Client: Which surface of the target does this binder cover?

Consultant: The binder, an antibody Fv, covers a mostly helical patch on a NIPSNAP protein from Pseudomonas, where alanines and valines lie among charged and polar residues. Every structure and outcome here is computed, not measured.

Client: Here is the target: MITCHVRYIIDPHQINAFERYSRSWIPVVTRMGGQHHGYFLPAEGANNVAYCLFSFSSLADYEQYRQEAAVDPECVRLVEEASELKFIMSYERTFFRPLLA

And the starting Fv: VH: QVQLVQSGAEVKKPGASVKVSCKASGYNITFYAMNWMRQAPGQGLEWMGWINPYFEATTYADKFQGRVTFTLDTSISTAYMELSRLRSDDTAVYYCARPSPDLRMRGALDIWGQGTLVTVSS VL: DVVMTQSPLSLPVTLGQPASISCRSSQSVPERDGKSLFHWYLQKPGQSPQLLIYEASSRFSGVPDRFSGSGSGTDFTLKISRVEAEDVGVYYCMQFQYKNLTFGQGTKLEIK

Computed backbone of the complex, before any changes:
Amino acid sequence: MITCHVRYIIDPHQINAFERYSRSWIPVVTRMGGQHHGYFLPAEGANNVAYCLFSFSSLADYEQYRQEAAVDPECVRLVEEASELKFIMSYERTFFRPLLA
Amino acid sequence: QVQLVQSGAEVKKPGASVKVSCKASGYNITFYAMNWMRQAPGQGLEWMGWINPYFEATTYADKFQGRVTFTLDTSISTAYMELSRLRSDDTAVYYCARPSPDLRMRGALDIWGQGTLVTVSS
Amino acid sequence: DVVMTQSPLSLPVTLGQPASISCRSSQSVPERDGKSLFHWYLQKPGQSPQLLIYEASSRFSGVPDRFSGSGSGTDFTLKISRVEAEDVGVYYCMQFQYKNLTFGQGTKLEIK
């Protein structure tokens, strides 16, 4: 099991756009063989930081997900729209071995 | 207006390589898989694979694995297909095409380049 | 490996008569939202292929209503109710199966 952690720096004036983007990705990751653990949006403190977590059985399964996303018109439209509206200012992906109770 | 314009015809000897270009206009090639097909004289269409630079993902059809390379230069909106160790049976018209952005047309190739004839002869 | 088999491979037709082309897939064609990821293309003489029918039965923009598509699963059909001279060319079926595309062999339609 491998968990992908994504840290986003987002435009605080476009939180609604980021939320719609995030809601669309949750079922996409699931139908491509992942387990989505959700998005975590700004609440208290920083108003421009968000996280998401999702897992695959292996890095090979994550690679397969990336290849399927690259030819999926829903995924392509999501990333193109995010690029056009610029609500994601930067992001960082880190892969972890999960330790869950 | 969305267009794909390919480089001109080429004549090559067996064992050489060829690099075909496909220049896109009217959309951003960064986010869309660029597909490559070929068609030998009197034959049907054969899919060679695709590349998507945003996802850093490439798929080559098994027949071409190890001989074909897809690249892009997004700064000039141009995709490239390079085929190495050419044989006479690589003589064909080569096409680039993009998938439709419409969710109702999943996998449909709605815009095609005009084709590039590559002739491999001794 | 998915194989798409078209029938017939050569189709001579009298102007104004109907034409029918079938395409069979060796495996069930993928579906999304109840629609087959299966498309028809026409390659007119000396031209690039052009999208004709998408999702088995939907006409692409500018395609005349004499063209119709049907089918699901492994069996698909393209029909032309009244063939016109501009319909000459090679018809290809294609399926999209995740990241791979597969074309049929083509059906050459000619006016006899």

Consultant: Binder residues take H: for the heavy chain or L: for the light, and target residues have no prefix. Numbering is sequential along each chain. Each round is compared with the template, the best design so far.

Client: I'm worried H:Tyr54Arg with L:Tyr98Phe might wreck binding. Should I be?

Consultant: Yes, binding is predicted to worsen greatly. In the template, H:Tyr54 in CDR-H2 rests on Val79, while L:Tyr98 in CDR-L3 grazes Val71. The variant has no reliable placement on the target. A charged arginine may suit the valine poorly, but either mutation could be responsible.

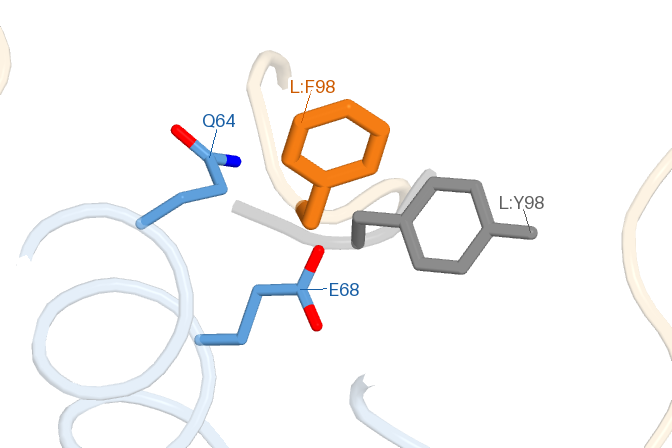
L:Tyr98Phe is laid onto the template's pose near Gln64 and Glu68, with the old side chain gray, the new one orange and target residues blue. Dashes in these pictures mark polar contacts in a single prediction; some don't hold up in repeat predictions, and the text doesn't count them.

Client: What would you anticipate from H:Phe31Met?

Consultant: A steep predicted decline. This CDR-H1 phenylalanine lies against Val79, Glu80 and Ser83, and with methionine no dependable pose emerges. Although also hydrophobic, a flexible chain probably cannot replace a flat ring against this helix.

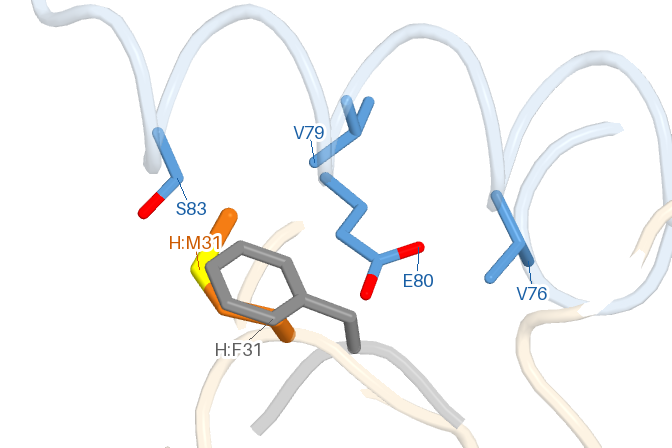
H:Phe31Met is shown with Val76, Val79, Glu80 and Ser83.

Client: How does H:Asn28Tyr with H:Phe31Trp look?

Consultant: Very poor; predicted binding deteriorates sharply, and the pose becomes uncertain. H:Asn28 only brushes Glu80 in the template. Tryptophan keeps H:31 aromatic but may be too bulky beside Val79 and Ser83, though the new tyrosine could also contribute.

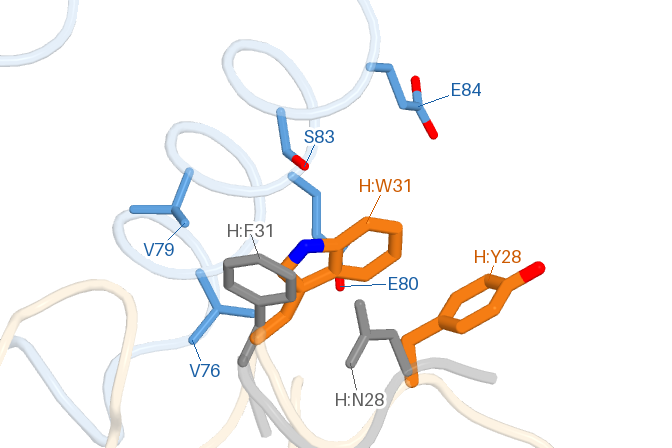
H:Asn28Tyr and H:Phe31Trp appear with Val79, Glu80, Ser83 and Glu84.

Client: Should H:Tyr32Phe be avoided?

Consultant: Yes, modelled binding drops. The tyrosine sits against Val76 and Glu80 and hydrogen-bonds to the latter. Phenylalanine keeps only Val76. Since just the hydroxyl is removed, its bond to the glutamate probably matters.

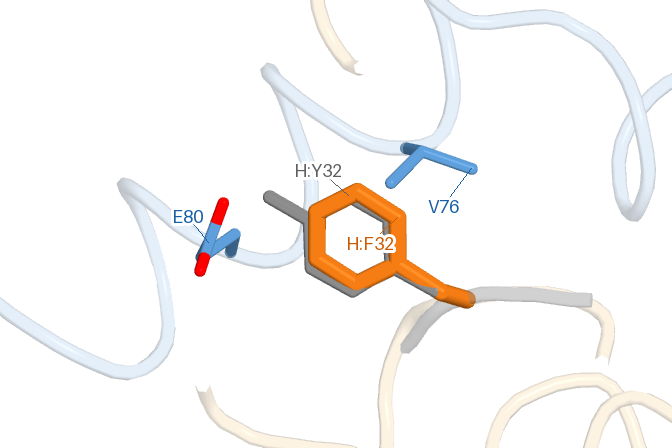
H:Tyr32Phe is drawn beside Val76 and Glu80.

Client: Should I worry about H:Asn52Arg?

Consultant: Yes, binding is expected to be far worse. This small CDR-H2 asparagine nestles against Ala70 and hydrogen-bonds to its backbone. Arginine yields no trustworthy pose, plausibly because it is too long for such a close approach.

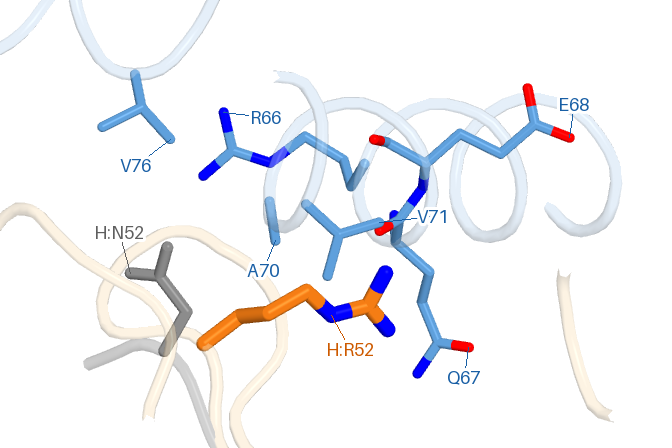
H:Asn52Arg is overlaid on the template's pose near Gln67, Ala70 and Val71.

Client: What outcome would you expect from L:Tyr98Val?

Consultant: A predicted improvement. Where tyrosine only skims Val71, valine fits against Gln67, Glu68 and Val71, and H:Trp50 gains contact with Gln67. The compact, branched side chain seems to let this helix settle closer. This variant becomes the template.

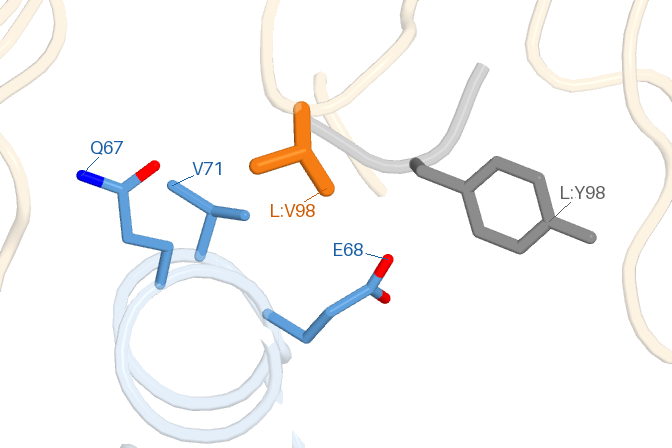
L:Tyr98Val is shown with Gln67, Glu68 and Val71.

Client: How do H:Tyr32Ala and H:Phe55His look together?

Consultant: Poor; computed binding falls a long way, with no credible pose. Alanine removes the ring and hydroxyl that meet Val76 and Glu80. H:Phe55 covers Ala69, Ala70, Cys75 and Val79, a nonpolar patch that may suit the more polar histidine badly. Either change could explain it.

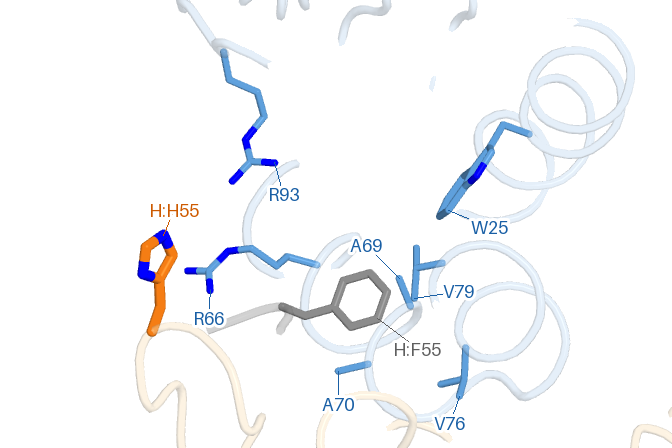
H:Phe55His is laid onto the template's pose near Trp25, Ala69, Ala70 and Val79.

Client: Should I avoid H:Tyr32Asn with H:Phe55Tyr?

Consultant: Yes, predicted binding weakens. H:Asn32 touches Val76 but loses Glu80. H:Tyr55 keeps Ala69, Ala70 and a backbone hydrogen bond to Arg66, but gives up Cys75 and Val79. Both positions lose contacts, so neither takes sole blame.

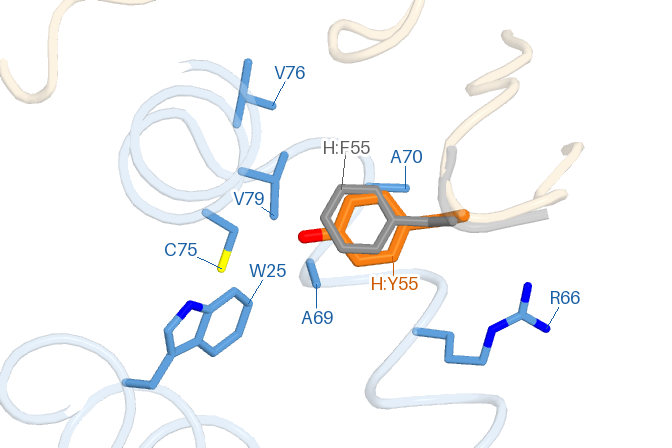
H:Phe55Tyr appears with Arg66, Ala69, Ala70, Cys75 and Val79.

Client: Is H:Ala57Val with H:Arg106Pro cause for worry?

Consultant: No, it seems to leave predicted binding alone. Valine makes fuller contact with Arg66 and Gln67 than alanine does, and proline in CDR-H3 still meets Pro73. However, H:Glu56 loses its backbone hydrogen bond to Arg66 and H:Thr59 its bond to Gln67, perhaps cancelling the gain. The template stays.

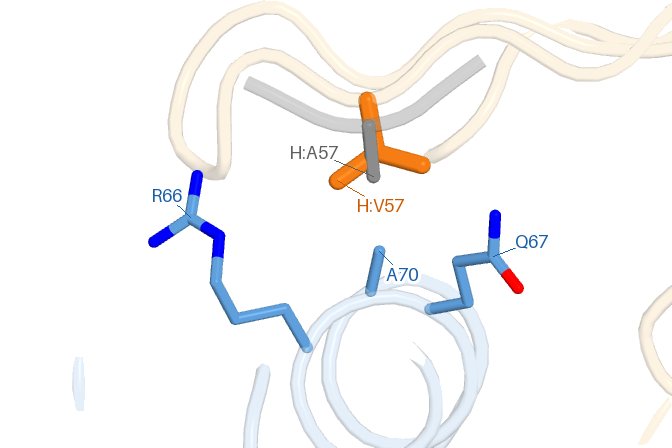
H:Ala57Val is drawn with Arg66, Gln67 and Ala70.

Client: What would you anticipate from H:Pro53Lys with H:Pro101Ala?

Consultant: An improvement in modelled binding, which the contacts don't explain. Neither residue at H:53 steadily touches the target, and H:Ala101 merely grazes Pro73, as the proline does, plus Arg77. Removing prolines might let the loops relax. Both mutations join the template.

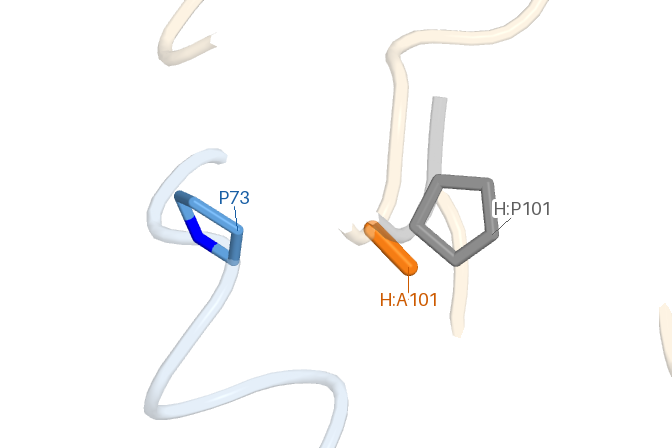
H:Pro101Ala is shown beside Pro73.

Client: How does H:Trp50Leu look?

Consultant: Poor; predicted binding deteriorates. Tryptophan's broad ring system spans Gln67, Ala70 and Val71, whereas leucine reaches only Val71. The position appears to need breadth as well as hydrophobicity.

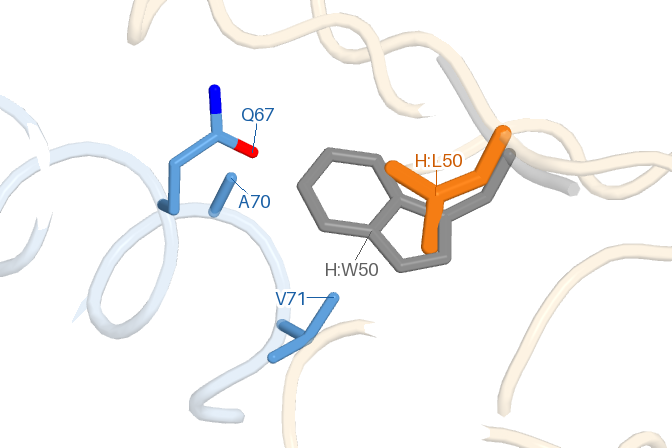
H:Trp50Leu appears with Gln67, Ala70 and Val71.

Client: Should H:Phe31Leu be avoided?

Consultant: Yes, binding is expected to drop. Leucine retains Val79 and Glu80 but misses Ser83, and H:Phe55 loses Cys75. As with methionine, an aliphatic chain seems an incomplete substitute for the phenyl ring.

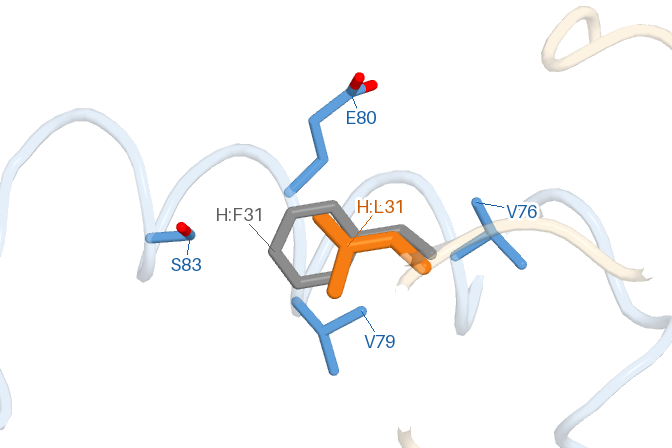
H:Phe31Leu is drawn with Val76, Val79, Glu80 and Ser83.

Client: I'm worried H:Pro99Leu with H:Leu103Lys might hurt. Should I be?

Consultant: No, the pair is predicted to enhance binding. In CDR-H3, H:Leu99 reaches Val71, where proline has no steady contact. H:Lys103 gives up leucine's packing against Pro73 and Glu74 and sits near the similarly charged Arg77. Meanwhile H:Ala101 gains Val76, and H:Arg106 forms a salt bridge with Glu74. The gains presumably outweigh any repulsion, though neither mutation is tested alone. Both enter the template.

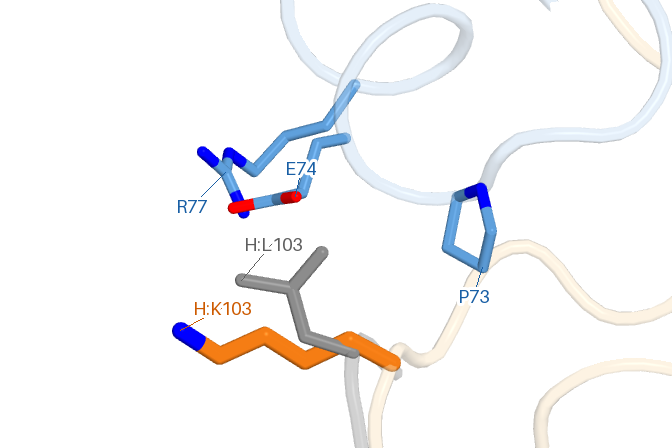
H:Leu103Lys is shown with Pro73, Glu74 and Arg77.

Client: What would you expect from H:Phe55Val with L:Val98Leu?

Consultant: A large predicted decline. In this template H:Phe55 touches Trp25, Ala69, Ala70, Cys75 and Val79, but valine reaches only Arg66 and Ala70. L:Leu98 preserves its position's contacts, although H:Trp50 loses Gln67. The missing ring is the likelier cause, but that is an inference.

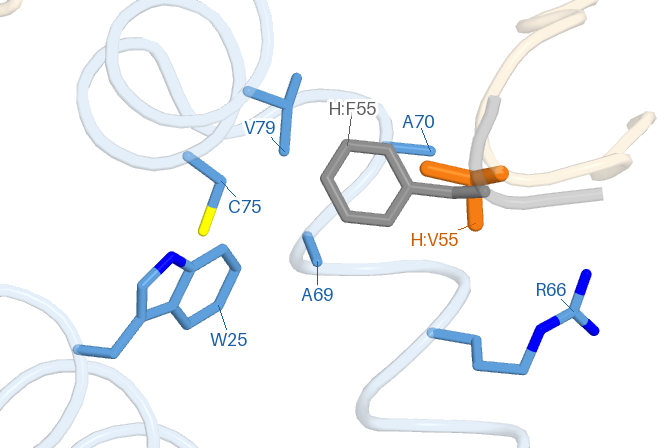
H:Phe55Val appears with Trp25, Arg66, Ala69, Ala70, Cys75 and Val79.

Client: How does H:Leu99Arg with H:Ser100Arg look?

Consultant: Very poor; computed binding deteriorates greatly. H:Arg99 loses Val71 and only brushes Ala70, while H:Arg100 lacks even serine's faint touch on Pro73. The binder shifts, gaining contacts with Tyr21 and Tyr91, but H:Phe31 leaves Glu80, and H:Tyr32 loses Val76 and its Glu80 hydrogen bond. Long, charged side chains probably fit badly beside Val71 and Pro73.

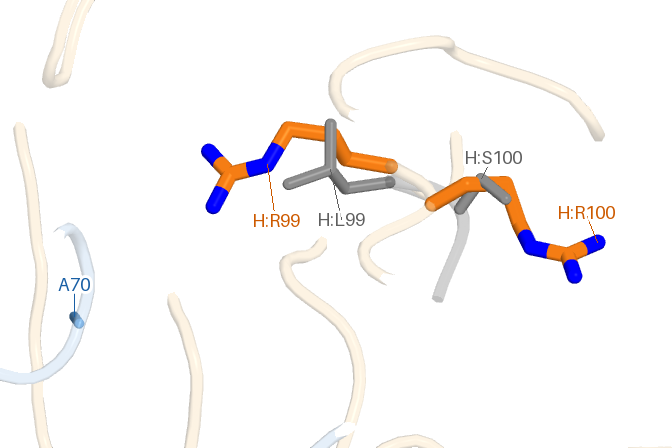
H:Leu99Arg and H:Ser100Arg are shown near Ala70, with the old binder laid onto the new pose.

Client: Should H:Thr59His with L:Val98Tyr be avoided?

Consultant: Not necessarily; it is predicted to be about neutral. Histidine loses threonine's hydrogen bond to Gln67, and tyrosine only skims Glu68 and Val71, while H:Lys103 gains contact with Glu74. Given valine's earlier advantage, the contacts don't fully explain the tie. The template stays.

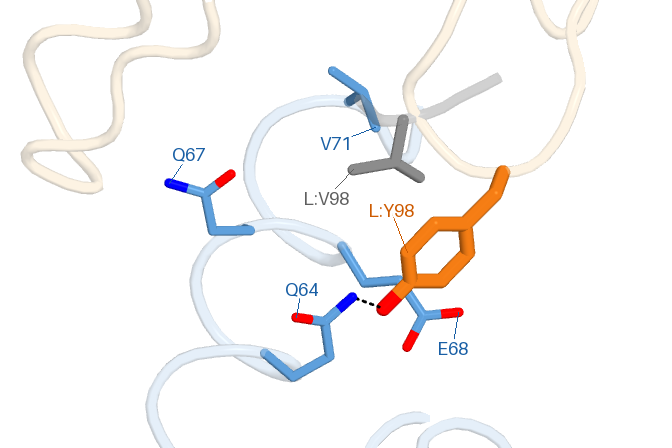
L:Val98Tyr is drawn with Gln64, Gln67, Glu68 and Val71.

Client: Should H:Phe55Tyr with H:Leu99Val worry me?

Consultant: Yes, binding is predicted to worsen sharply. Tyrosine loses Trp25 and Cys75, perhaps because its hydroxyl suits that nonpolar patch poorly, and the shorter valine scarcely reaches Val71. H:Glu56 loses its Arg66 bond and H:Ala101 leaves Val76. A new salt bridge from H:Lys103 to Glu74 apparently cannot compensate, and each mutation's share is unknown.

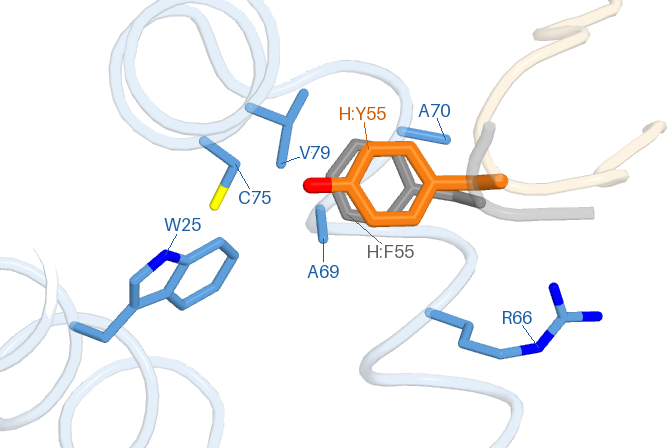
H:Phe55Tyr is shown with Trp25, Ala69, Ala70, Cys75 and Val79.

Client: Which design comes out best overall?

Consultant: The template carrying L:Tyr98Val, H:Pro53Lys, H:Pro101Ala, H:Pro99Leu and H:Leu103Lys. It is predicted to bind far better than the start, with a confidently modelled interface. Its sequence is: VH: QVQLVQSGAEVKKPGASVKVSCKASGYNITFYAMNWMRQAPGQGLEWMGWINKYFEATTYADKFQGRVTFTLDTSISTAYMELSRLRSDDTAVYYCARLSADKRMRGALDIWGQGTLVTVSS VL: DVVMTQSPLSLPVTLGQPASISCRSSQSVPERDGKSLFHWYLQKPGQSPQLLIYEASSRFSGVPDRFSGSGSGTDFTLKISRVEAEDVGVYYCMQFQVKNLTFGQGTKLEIK

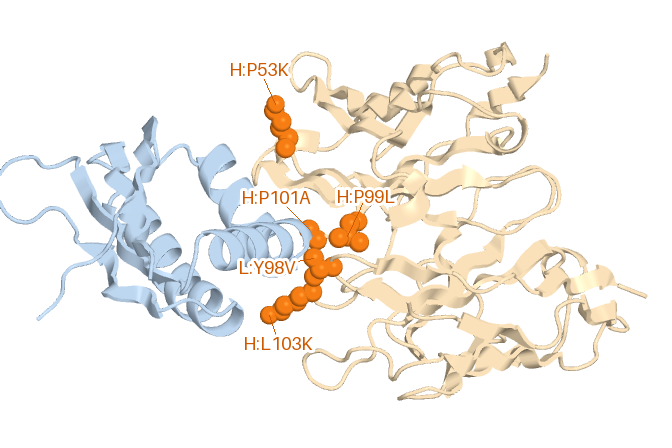
The whole final complex shows the target in pale blue, the binder in pale orange and side chains that differ from the start as orange spheres.

Client: So what does this target want from a binder?

Consultant: The predictions favor aromatic rings over its small nonpolar residues: phenylalanine at H:31 against Val79 and Ser83, tryptophan at H:50 across Ala70 and Val71, and, judging from paired mutations, phenylalanine at H:55 reaching Trp25 and Cys75. They also favor well-placed hydrogen bonds, from H:Tyr32 to Glu80 and from H:Asn52 to the Ala70 backbone.

Around Val71 they lean toward aliphatic side chains, valine at L:98 and leucine at H:99, although valine's advantage may depend on its neighbors and leucine is never assessed alone. Replacing the prolines at H:53 and H:101 is favored as a pair. The predictions argue against shrinking the key rings, removing the H:Tyr32 hydroxyl or putting arginine at H:52, and probably against a more polar ring at H:55 or arginines at H:54, H:99 and H:100.